The binder covers a patch of an AMP-binding enzyme from Campylobacter upsaliensis where a loop rich in proline and other hydrophobic residues lies among strands and helices bearing charged side chains. The binder, a 90-residue miniprotein, meets this surface with two helices and the loop between them.

Target, possibly one domain of the enzyme: ELGEIEAVLNSHEKIKNSACIFKDDKLIAFYESEEELDLKGFCKQKLPPYMIASSFVRVEKFTLNANGKIDRKILSERA

Starting binder: GKSEKELERVLKEVLARANNLLDLYKDEDYDLDEEEVQQNLEDLIKRGAKRISSPKAYEIFLRRARREMKIFLREFKKIQKEKEKKKKKQ

All structures and outcomes here are computed, and none has been confirmed by experiment. Each variant makes one replacement in the working design, meaning the best binder so far, and is compared with it.

After R17L, in the first helix, how well does the binder bind?

Prediction: Probably far better than before. Arg17 lies against the target's Phe22 and Glu1, forming a salt bridge with the latter. Leucine gives up the bridge but touches both Phe22 and Tyr50, suggesting that a compact hydrophobic group suits these aromatic rings. The binder's Asn20 and Leu21 also gain contacts with Tyr50, while some contacts with the target's Asp25 and Leu27 drop away. R17L joins the working design.

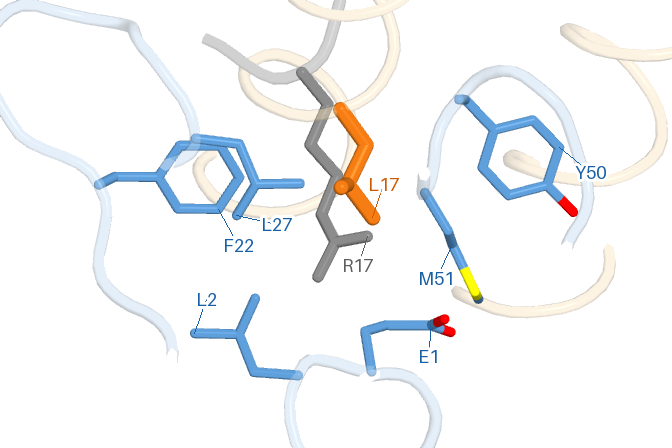
R17L near the target's Glu1, Phe22 and Tyr50, with the old side chain in gray, the new one in orange and target residues in blue. Dashes in these pictures mark polar contacts in a single prediction; a bond that most other predictions lack is treated as absent in the text.

What happens to affinity when L44I is introduced into the second helix?

Prediction: Affinity holds steady. Leucine and isoleucine both rest against the target's Tyr50, and their matching size and greasy character may make them interchangeable here. A few new contacts elsewhere bring no clear benefit, so Leu44 stays.

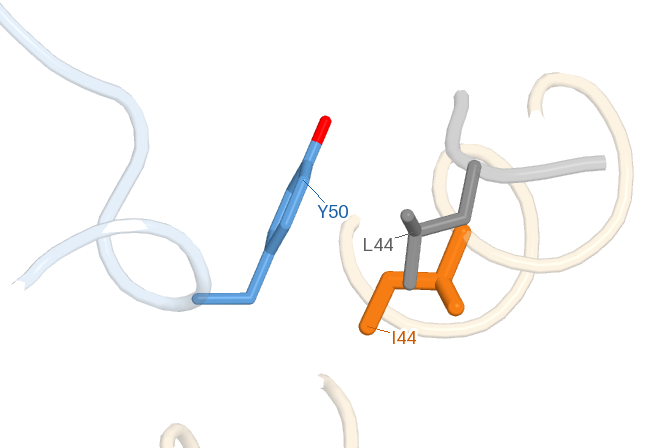
L44I beside the target's Tyr50.

If the L44M variant were built, would it beat the working design?

Prediction: Probably not; it would fall short. Methionine still touches the target's Tyr50, and the binder even gains contacts elsewhere, so the contacts don't explain the decline. Perhaps a longer, more flexible chain fits the ring less snugly than leucine or isoleucine. Leu44 is retained.

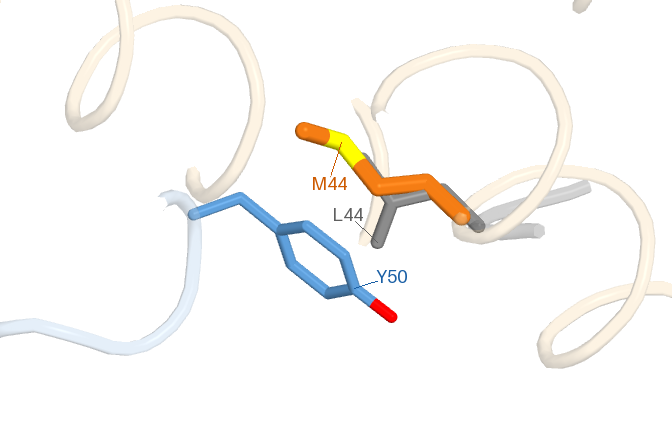
L44M next to the target's Tyr50.

With L24M in the first helix, how well does the binder hold on?

Prediction: Probably about as well as before. Methionine takes over leucine's contact with the target's Ile52, and nothing else shifts. This spot seems to accept either hydrophobic shape. The working design keeps Leu24.

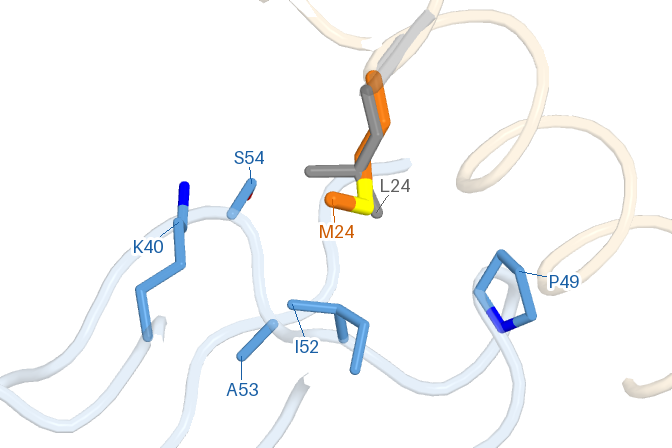
L24M with the target's Pro49, Ile52 and Ser54.

How does affinity respond to R47N, in the second helix?

Prediction: Affinity falls sharply. Arg47 forms a salt bridge with the target's Glu4, hydrogen-bonds to Tyr50 and leans on Met51. With asparagine, the binder can no longer be placed reliably on the target. A short, neutral side chain presumably lacks the reach and charge for those jobs. Arg47 stays.

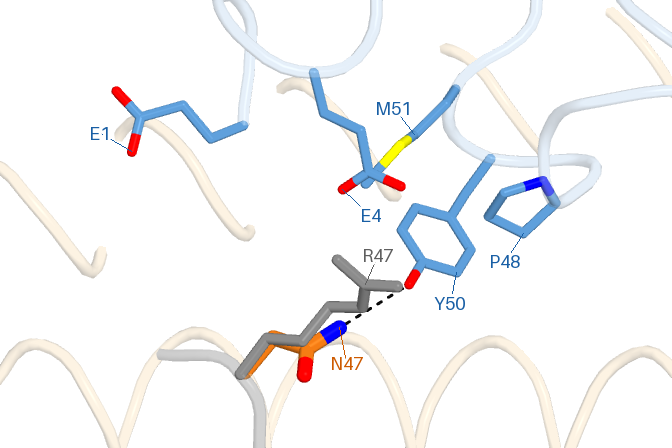
R47N near the target's Glu4, Tyr50 and Met51.

Would N20A, in the first helix, outdo the working design?

Prediction: Probably not; it would bind less well. Asn20 sits against the target's Leu27 and hydrogen-bonds to the backbone of Tyr50 and Ile52. Alanine only grazes these residues and has no amide for those bonds, a loss that new contacts elsewhere apparently cannot cover. Asn20 remains.

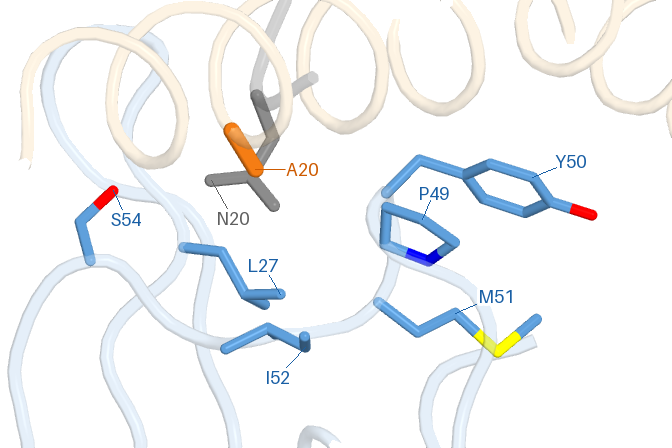
N20A among the target's Leu27, Tyr50, Ile52 and Ser54.

After Y30D, in the connecting loop, how does binding compare?

Prediction: It is probably much the same. Tyr30 lies against the target's Lys44 and Pro49, whereas aspartate just brushes Lys44. New salt bridges, from the binder's Glu28 to that lysine and from its Arg51 to the target's Glu1, may offset the lost packing. Tyr30 is kept.

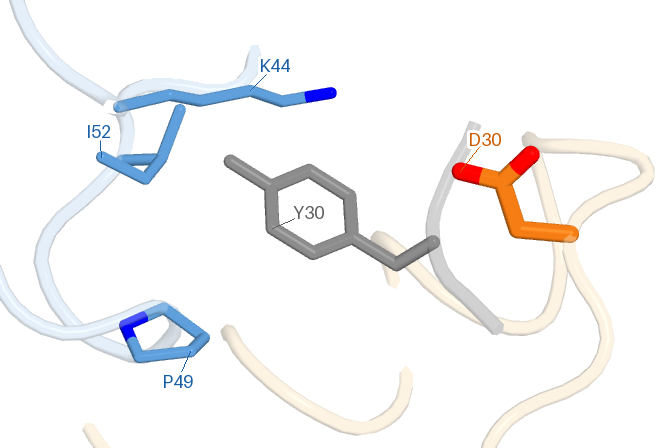
Y30D near the target's Lys44, Pro49 and Ile52.

What does D43R, in the second helix, do to affinity?

Prediction: Affinity falls. Asp43 both touches the target's Tyr50 and hydrogen-bonds to it. Arginine keeps only the packing, and the binder's Arg47 loses its own hydrogen bond to Tyr50. Although the binder's Arg51 gains a salt bridge with the target's Glu1, a small hydrogen-bond acceptor appears to suit this spot better. Asp43 stays.

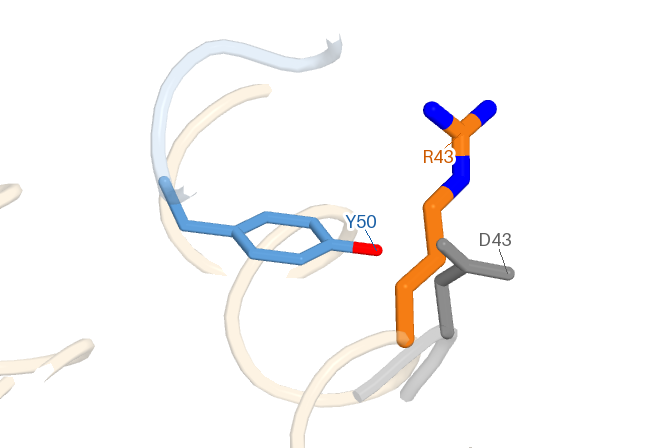
D43R beside the target's Tyr50.

Would a variant carrying A18G, in the first helix, come out ahead?

Prediction: Probably not; they would be even. Neither alanine nor glycine makes a lasting contact with the target here. Glycine tends to loosen helices, but no such cost shows up, and Ala18 is left in place.

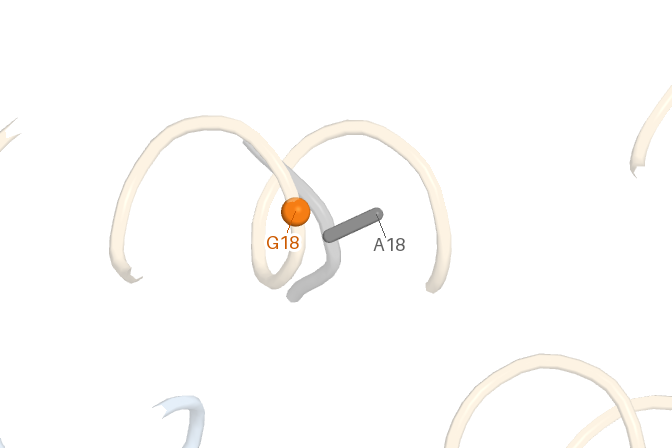
A18G, with no target residue close enough to draw.

How well does the binder bind after D43F?

Prediction: Probably far less well than before. Phenylalanine cannot make aspartate's hydrogen bond to the target's Tyr50, and the model finds no dependable arrangement for the complex. As with arginine, added bulk and the missing acceptor are plausible causes. The working design keeps Asp43.

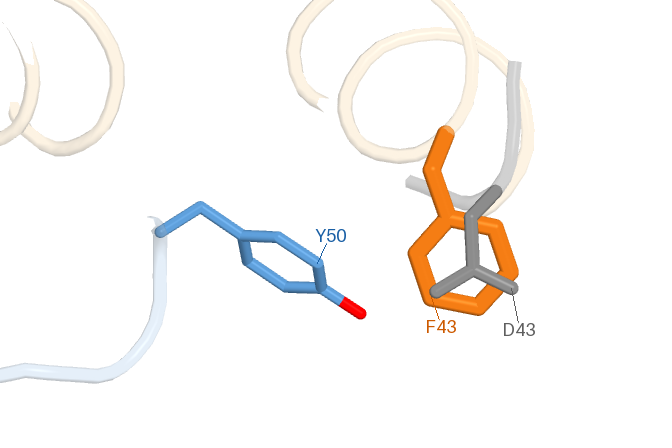
D43F next to the target's Tyr50.

What happens to affinity with D29Q in the connecting loop?

Prediction: Affinity rises. Asp29 has no consistent partner on the target. Glutamine hydrogen-bonds to the target's Lys40, and its backbone bonds to Lys44, so the extra length may help tether the loop. The binder's Asn20 also gains a hydrogen bond to the target's Ser54, while its Leu17 loses touch with Tyr50. D29Q is carried forward.

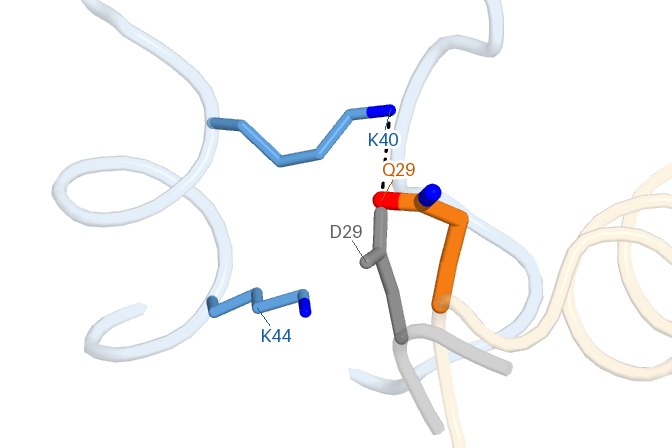
D29Q with the target's Lys40 and Lys44.

If D23S were made in the first helix, would it beat the working design?

Prediction: Most likely yes, by a wide margin. Asp23 forms a salt bridge with the target's Lys26. Serine instead rests against that lysine and hydrogen-bonds to the backbone of the target's Asp25.

The smaller side chain may let the helix settle closer: the binder's Asn20 gains a backbone-to-backbone bond with Asp25, its Leu24 reaches Ser54, and its Leu17 regains Tyr50, though its Asp43 stops packing against that ring. D23S enters the working design.

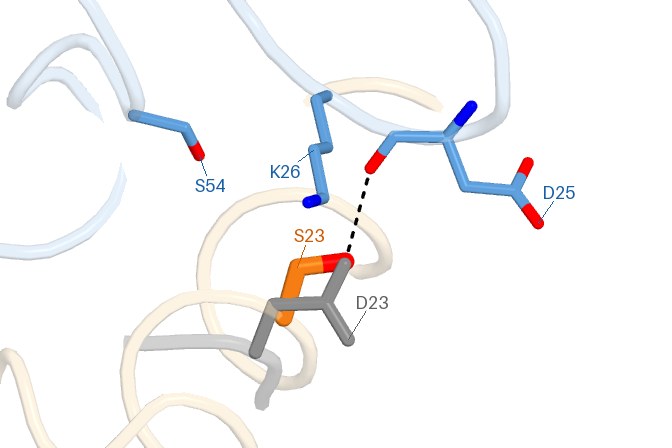
D23S near the target's Asp25, Lys26 and Ser54.

After L44W, how strongly does the binder bind?

Prediction: Probably far more weakly. Tryptophan touches the target's Tyr50, as leucine does, but on the other helix the binder's Asn20 and Ser23 lose hydrogen bonds to the target's backbone. The large ring may push the binder out of position, consistent with this site preferring compact, branched side chains. Leu44 stays.

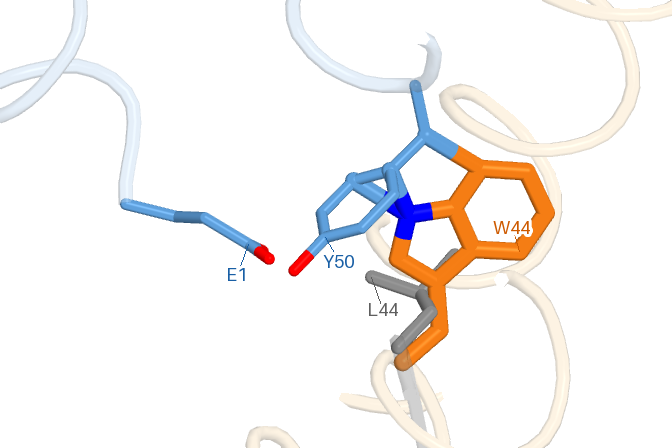
L44W with the target's Glu1 and Tyr50.

How does affinity change when N19K is introduced into the first helix?

Prediction: Affinity holds steady. In the current model, Asn19 touches the target's Asp25 and hydrogen-bonds to it. Lysine keeps the packing and substitutes a salt bridge, which seems to be an even trade. Asn19 is retained.

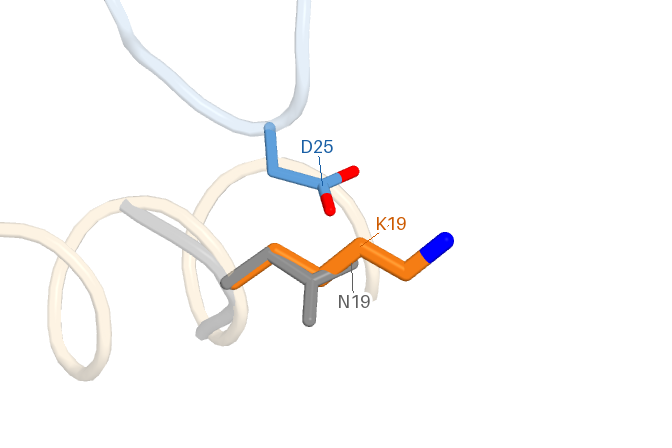
N19K beside the target's Asp25.

Would E13M, in the first helix, improve on the working design?

Prediction: Probably not; the two would be level. Glu13 hydrogen-bonds to the backbone of the target's Glu1. Methionine exchanges that bond for packing against Glu1, Leu2 and Phe22, and the gain and loss may cancel. Glu13 remains.

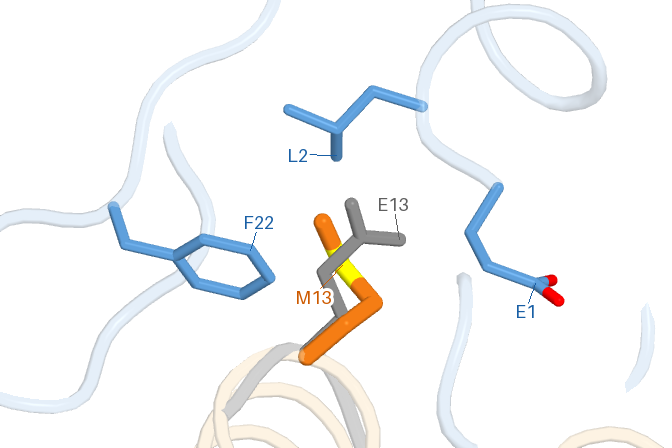
E13M near the target's Glu1, Leu2 and Phe22.

With N19Y, how well does the binder bind?

Prediction: Probably about as well as before. Tyrosine lies against the target's Asp25 without asparagine's hydrogen bond. Since asparagine, lysine and tyrosine fare alike, a polar bond from this position seems dispensable. Asn19 stays.

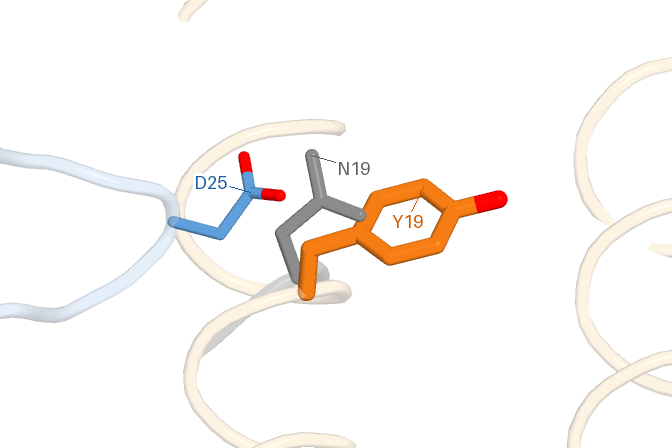
N19Y next to the target's Asp25.

The best design overall combines R17L, D23S and D29Q. It is predicted to bind far better than the starting binder, with a confidently modelled interface.

Final binder: GKSEKELERVLKEVLALANNLLSLYKDEQYDLDEEEVQQNLEDLIKRGAKRISSPKAYEIFLRRARREMKIFLREFKKIQKEKEKKKKKQ

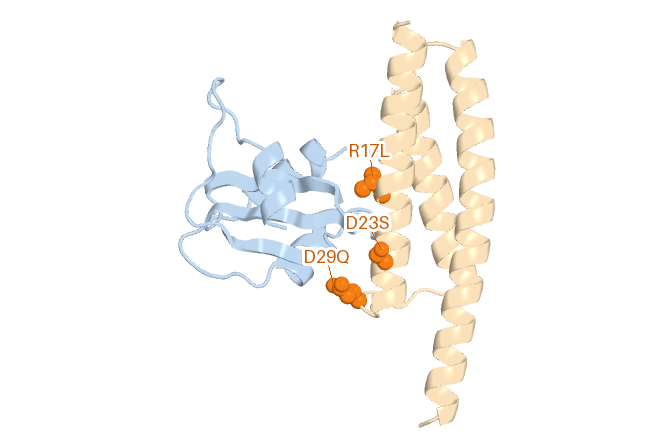
The whole final complex, with the target in pale blue, the binder in pale orange and the side chains that differ from the start as orange spheres.

The predictions favor a binder that closely surrounds the target's Tyr50. On the binder, that means leucine at 17, spanning the target's Phe22 and Tyr50, and leucine or isoleucine at 44. It also means a small acceptor, aspartate, at 43, and a long, positive arginine at 47 that reaches the target's Glu4.

They also favor hydrogen bonds from the binder's Asn20 and small Ser23 to the target's backbone, and from its Gln29 to the target's Lys40 and Lys44. Binder positions 13, 18, 19, 24 and 30 tolerate the replacements tried.

The changes to avoid, by these predictions, are bulky side chains at binder position 43, methionine or tryptophan at 44, and shortening Asn20 or Arg47. A salt bridge alone is no reason to keep a residue: both of the largest predicted gains trade one away for an uncharged side chain that appears to fit better.